# Designing a minibinder for a Streptomyces DUF3024 domain-containing protein

Target: MKATQATRPSAATKPVRWAADTVATMREGARLRLDYSAQSLWRVDRVIDEIRRDGAPYAAVESVLRGFGAYAGEVVVRHSGAEWWETGGEHWLRTPDGRLWDPIEEARRCYAGDGSLRLLCREATR

Starting binder: NRDERREIERRRERAERLAEELAEAFERVRRSGGDEEDVRELERLADRFAAAVLVYLYMVRDFEREARRQ

In silico complex, binder last:
Amino acid sequence: MKATQATRPSAATKPVRWAADTVATMREGARLRLDYSAQSLWRVDRVIDEIRRDGAPYAAVESVLRGFGAYAGEVVVRHSGAEWWETGGEHWLRTPDGRLWDPIEEARRCYAGDGSLRLLCREATR
Amino acid sequence: NRDERREIERRRERAERLAEELAEAFERVRRSGGDEEDVRELERLADRFAAAVLVYLYMVRDFEREARRQ
């Protein structure tokens, strides 16, 4: 068989590092503490709205959005026991009840004015 | 590359202007004894400042990483 393998879901670890980098950057650069609480996602949603209103090109903000999405995903992991999975470079969560969530894409929707990481977390941990 | 350096500079200047506005907002809260409107404006400016700083820092990190690939 050729070396091309079918894409299979696998446990993912990169989002944990992306979230931690985001937490460190917020603390050190913006002097704001992100504590992995569900309540902190109110601020994350507002900061994403401000990035959108700032008008920066998407390429300039892509890593920021990935970081906030990963951070929100870690909030879900810690409050529900969800697990990160990866398929073909895309990262998503599976909560214990079997539902699937994409907080990184949700951060992108927030940037487009059409989503909320706080609400995603509320729904995923209900 | 030159356009990217200019954009990074614009983002730094924006973050610096917001830092000045934030300092002024802190003074308004202090002078008014915590007036609700002044506190709300301070919180809004803090969010705007965080957004500006994050965009700037990630742009600098990406620019420096690209330069090291040379």

All structures and binding outcomes here come from computational predictions, not measurements.

## Variant 1

How does the A46V substitution alter the binder's interaction with the target?

Prediction: The interaction is enhanced. On the binder's second helix, Ala46 only grazes target Leu32 and Arg43. Valine packs against Leu32, so its extra methyl groups probably fill spare room beside this hydrophobic loop residue. A46V is carried forward.

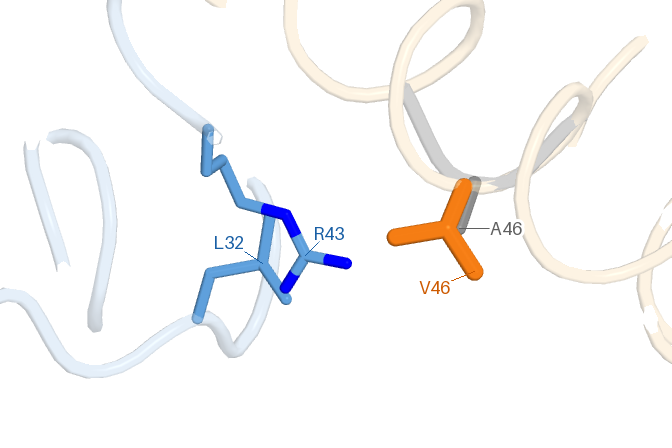
A46V beside target Leu32 and Arg43, with the old side chain gray, the new one orange and target residues blue. These views use one predicted model apiece and draw its polar contacts as dashes; the description keeps to bonds found in a majority of the models.

## Variant 2

Does the binder bind better with R11W, V46W, A51G and Y58R?

Prediction: No, much worse, with no reliable pose. In the best design so far, binder Arg11, on the first helix, forms a salt bridge with target Asp54, while binder Tyr58 rests against target Ser63 and Val64. Losing that charge and ring could both hurt, but their effects cannot be separated from the other substitutions.

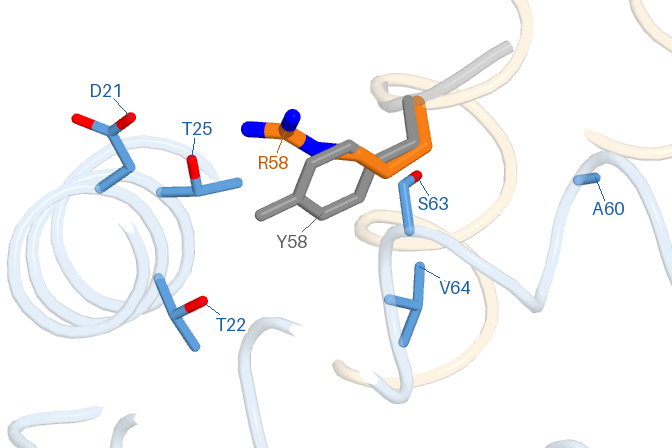
Y58R with target Asp21, Thr25, Ser63 and Val64.

## Variant 3

Would R48F, A51S, V53F and L54Y disrupt binding?

Prediction: Yes, severely, and the binder cannot be placed with confidence. Binder Leu54 normally nestles among target Thr25, Met26, Val64 and Phe68, a largely hydrophobic pocket that may not accommodate tyrosine. Phenylalanine also cannot keep binder Arg48's salt bridge to target Glu50.

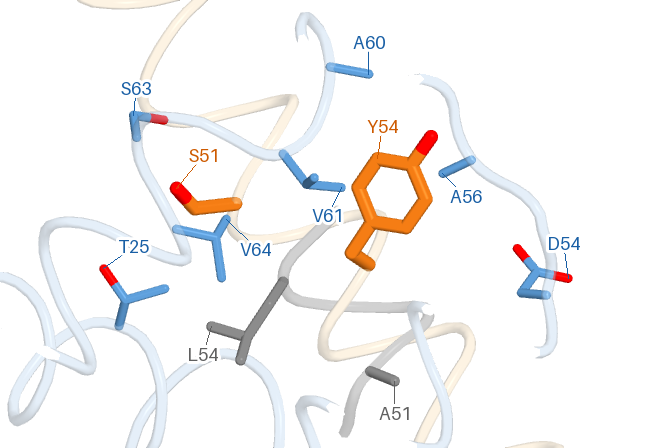
L54Y and A51S with target Thr25, Asp54 and Val64.

## Variant 4

Do R11E, R14Q, D47Q and R61K together improve affinity?

Prediction: No, affinity falls sharply, and the pose is uncertain. Binder Arg11 and Arg14 pair with target Asp54, and binder Asp47 with target Arg43 and Arg46. Reversing or neutralizing these binder charges plausibly undoes the electrostatic match.

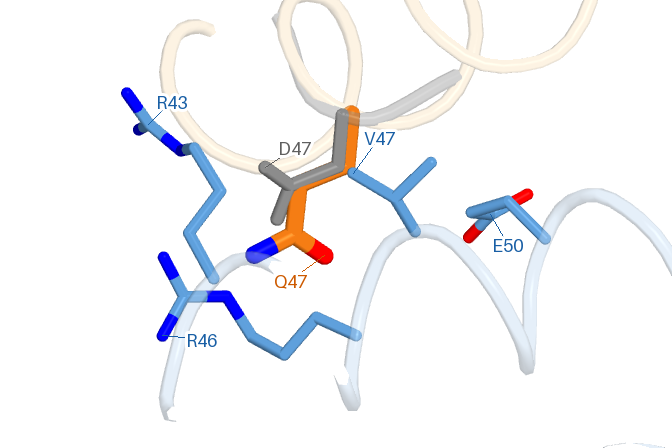
D47Q, overlaid on the earlier pose, with target Arg43 and Arg46.

## Variant 5

How do R11K, R48K, L54Q and V55A alter the interaction?

Prediction: It is greatly diminished, leaving no dependable pose. The lysines preserve charge, but glutamine is polar where binder Leu54 is greasy, and alanine is shorter than Val55, which lies against target Ile51 and Ala56. Lost hydrophobic packing is a likely contributor.

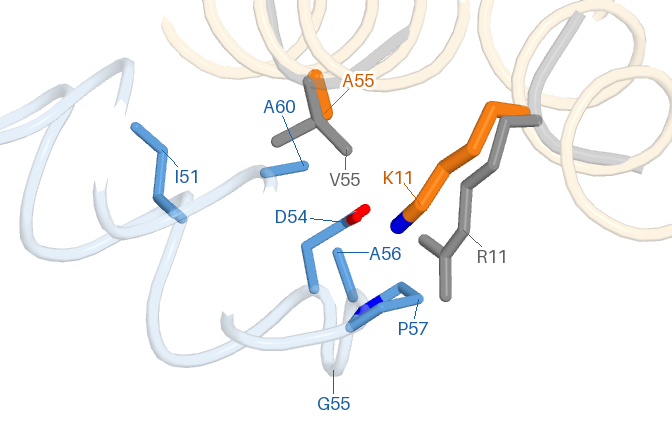
R11K and V55A, overlaid on the earlier pose, with target Ile51, Asp54 and Ala56.

## Variant 6

Does the binder bind better with R11E alone?

Prediction: No, much worse. Binder Arg11 pairs with target Asp54, hydrogen-bonds to the backbone of Asp54 and Gly55, and leans on Ala56. Glutamate instead brings a negative charge close to Asp54. Attraction apparently becomes repulsion, which could also account for variant 4.

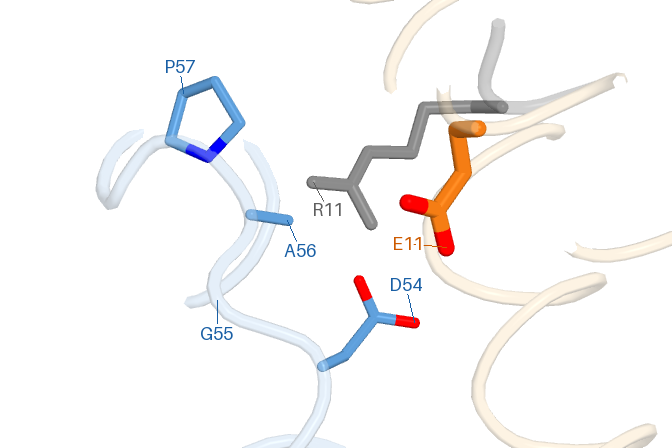
R11E with target Asp54, Gly55 and Ala56.

## Variant 7

Would R14K, V53N, Y58N and D62F disrupt binding?

Prediction: Yes, severely. Binder Lys14 keeps the salt bridge to target Asp54, and Phe62 finds no steady partner. Binder Asn53 trades packing on target Gly29 for a backbone hydrogen bond, while Asn58 hydrogen-bonds to target Ser63 and the Ala60 backbone. These bonds may not repay the loss of nonpolar surface, though contacts also vanish elsewhere.

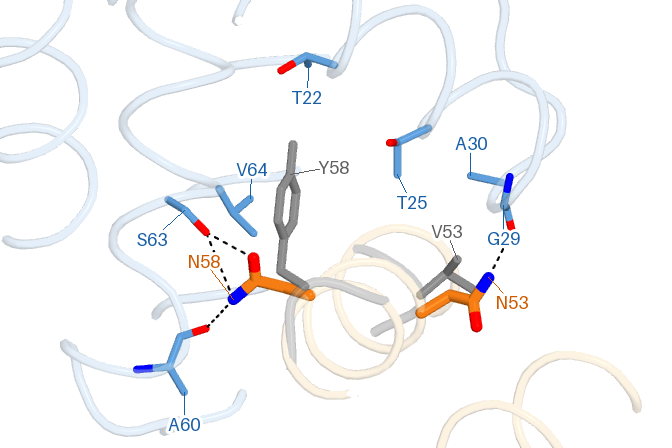
Y58N and V53N with target Gly29, Ala60, Ser63 and Val64.

## Variant 8

Do R14E, V53I, M59L and D62G together improve affinity?

Prediction: No, affinity drops steeply. Binder Ile53 reaches target Ala30 as well as Gly29, but Leu59 keeps only Ala60 of methionine's target partners, losing Pro57. Binder Glu14 gives up the salt bridge to target Asp54, making charge reversal a leading suspect, though it is not tested alone.

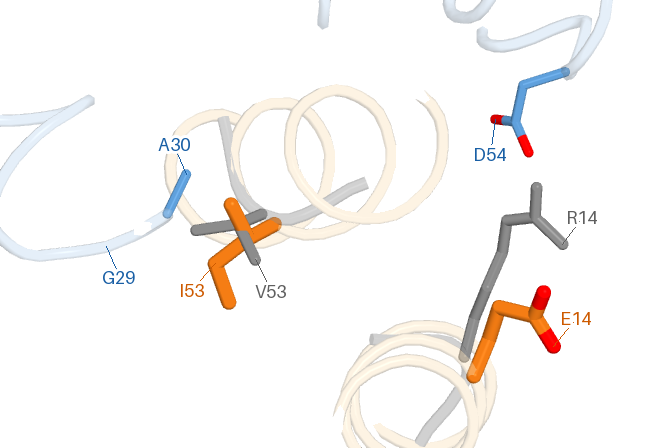
V53I and R14E with target Gly29, Ala30 and Asp54.

## Variant 9

How do V46M, R48K, L54K and D62S alter the interaction?

Prediction: It is greatly diminished, and no trustworthy pose emerges. Lysine at binder position 54 would bury a charge among target Met26, Val64 and Phe68, which is usually costly. The longer Met46 might also fit poorly against target Leu32.

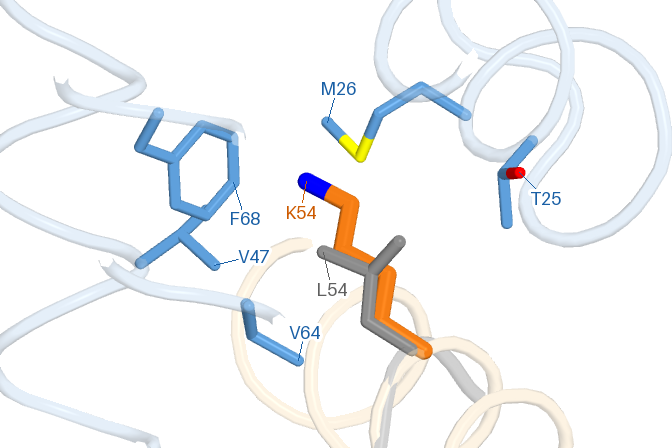
L54K, overlaid on the earlier pose, with target Met26, Val64 and Phe68.

## Variant 10

Does the binder bind better with R11K, F49I, L54W and D62N?

Prediction: No, much worse, with its placement in doubt. Tryptophan is hydrophobic but may be too bulky for the pocket that binder Leu54 occupies. F49I also removes the ring that rests on target Ala30, so the cause remains open.

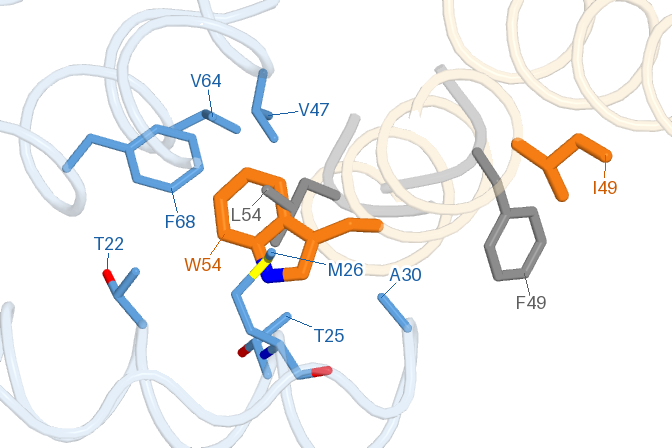
L54W and F49I with target Met26, Ala30, Val64 and Phe68.

## Variant 11

Would E7L, R14H, R48E and A50L disrupt binding?

Prediction: Yes, severely, with no convincing pose. Binder Ala50 sits against target Met26 and Val47, where leucine may be crowded. R48E would set a negative charge near target Glu50, and histidine, mostly neutral, is a doubtful substitute for binder Arg14 beside target Asp54.

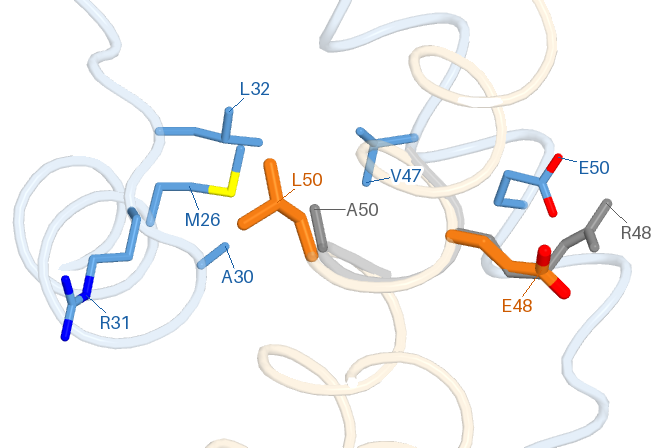
A50L and R48E, overlaid on the earlier pose, with target Met26, Val47 and Glu50.

## Variant 12

Do R11H, R48N, A51I and L54I together improve affinity?

Prediction: No, affinity falls sharply, and the pose is unreliable. Both arginines that are replaced had acidic partners on the target. Binder Ala51 lies close against target Glu50 and Ile51, perhaps leaving little room for isoleucine. At position 54, isoleucine matches leucine's size but branches nearer the backbone, which may alter the fit.

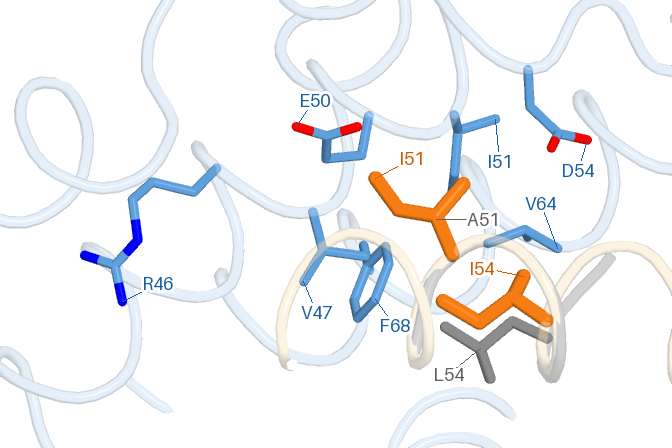
L54I and A51I, overlaid on the earlier pose, with target Glu50, Ile51, Val64 and Phe68.

## Variant 13

How do R11K, F49Y, L54F and Y58I alter the interaction?

Prediction: It is greatly diminished, without a credible pose. Binder positions 54 and 58 both meet target Val64, and here the first gains a ring while the second loses one. Shape may matter as much as hydrophobicity, although R11K and F49Y could contribute.

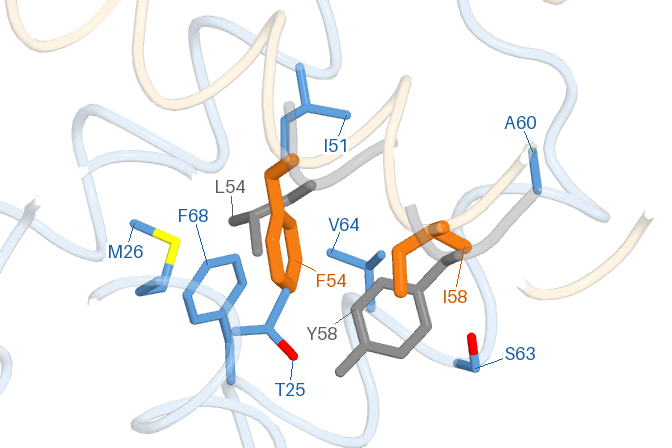
L54F and Y58I with target Met26, Ser63, Val64 and Phe68.

## Variant 14

Does the binder bind better with A19G, A23D, V55I and D62N?

Prediction: Yes, better. Binder Ile55 keeps valine's packing on target Ile51 and Ala56 and extends it to Asp54. Gly19 and Asp23, on the first helix, and Asn62 make no steady target contact, so the longer Ile55 is a plausible but unproven source of the gain. Binder Glu43 gains a salt bridge to target Arg43, while binder Arg48 loses its bridge to Glu50 and Arg11 keeps only its Asp54 bridge. All four substitutions are carried forward.

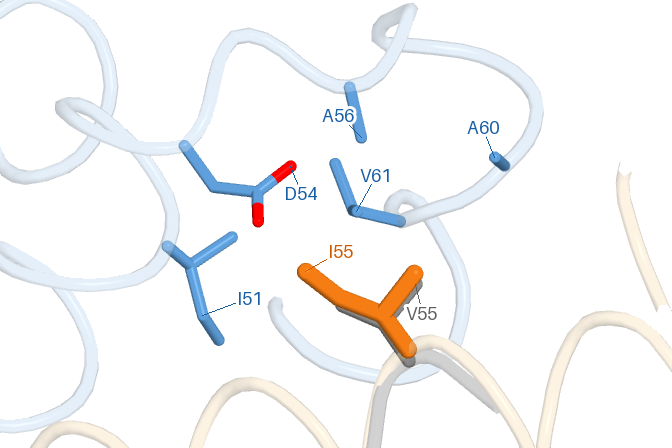
V55I with target Ile51, Asp54 and Ala56.

## Variant 15

Would E43T, V46T, L54V and R61L disrupt binding?

Prediction: Yes, binding is weakened. Binder Val54 still touches target Met26 and Val64 but no longer reaches Thr25 or Phe68, suggesting an underfilled pocket. Binder Thr43 loses the salt bridge to target Arg43, Thr46 the packing on Leu32, and Leu61 the hydrogen bond to Thr25. Any of these could contribute.

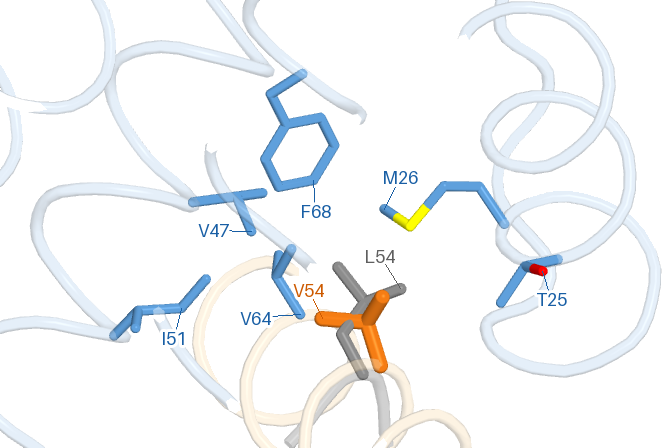
L54V with target Thr25, Met26, Val64 and Phe68.

## Variant 16

Is V53Y a gain-of-affinity substitution?

Prediction: No, affinity is essentially unchanged. Like valine, binder Tyr53 lies against target Gly29 and Ala30, while binder Arg61 loses its hydrogen bond to Thr25. The site seems to tolerate a ring without rewarding it, so V53F is an unlikely culprit in variant 3. The best design so far keeps Val53.

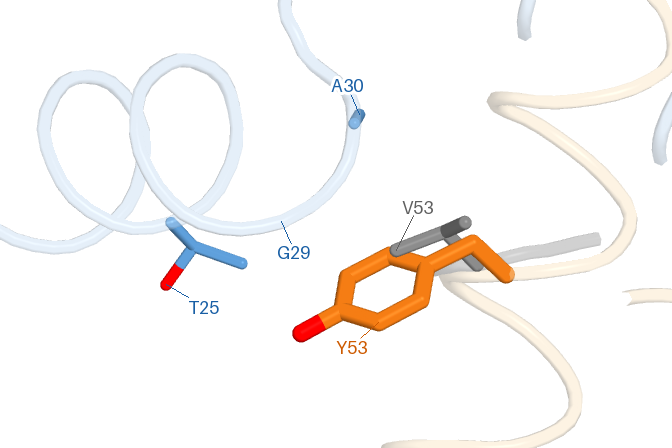
V53Y with target Thr25, Gly29 and Ala30.

## Variant 17

How do R11M, D47L, I55M and R61M alter the interaction?

Prediction: It is greatly diminished, and the pose cannot be trusted. Nonpolar side chains cannot reproduce binder Arg11's salt bridge to target Asp54, or Asp47's to Arg43 and Arg46. That loss is a likely cause, though flexible methionine may also pack less well than binder Ile55.

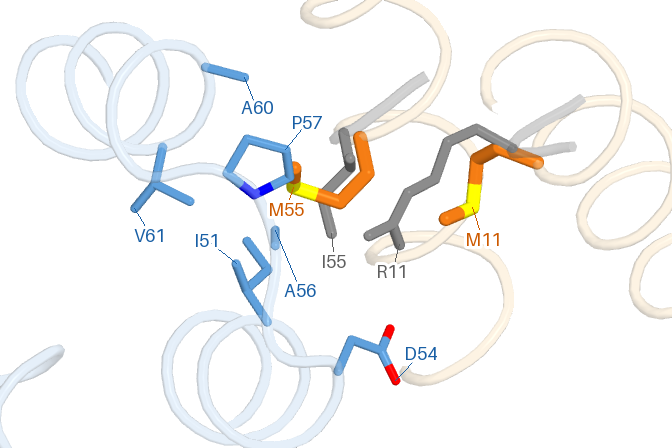
I55M and R11M, overlaid on the earlier pose, with target Ile51, Asp54 and Ala56.

## What the target wants

Variant 14 is the best design overall, carrying A19G, A23D, A46V, V55I and D62N. It has a confidently modelled interface and is predicted to bind far better than the starting binder.

Final binder: NRDERREIERRRERAERLGEELDEAFERVRRSGGDEEDVRELERLVDRFAAAVLIYLYMVRNFEREARRQ

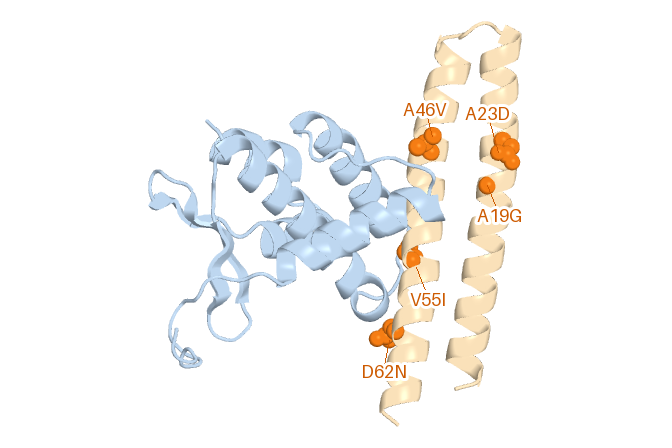
The final complex, with the target pale blue, the binder pale orange and side chains that differ from the start as orange spheres.

The predictions favor a fitted hydrophobic face on the binder's second helix. Leu54 fills the pocket of target Thr25, Met26, Val64 and Phe68, and every variant replacing it fares worse, though always alongside other substitutions. Binder Val46 suits target Leu32, Ile55 covers target Ile51 and Ala56, and Tyr58 lies on target Ser63 and Val64. Small alanines appear to suit binder positions 50 and 51, while position 53 accepts valine or tyrosine.

Around this face, the predictions favor complementary charges: binder Arg11 and Arg14 for target Asp54, and binder Glu43 and Asp47 for the target's Arg43 and Arg46 patch. The clearest thing to avoid is a negative charge at binder position 11. The combined substitutions also argue, less directly, against removing these charge pairs or putting polar, bulky or undersized side chains in place of binder Leu54.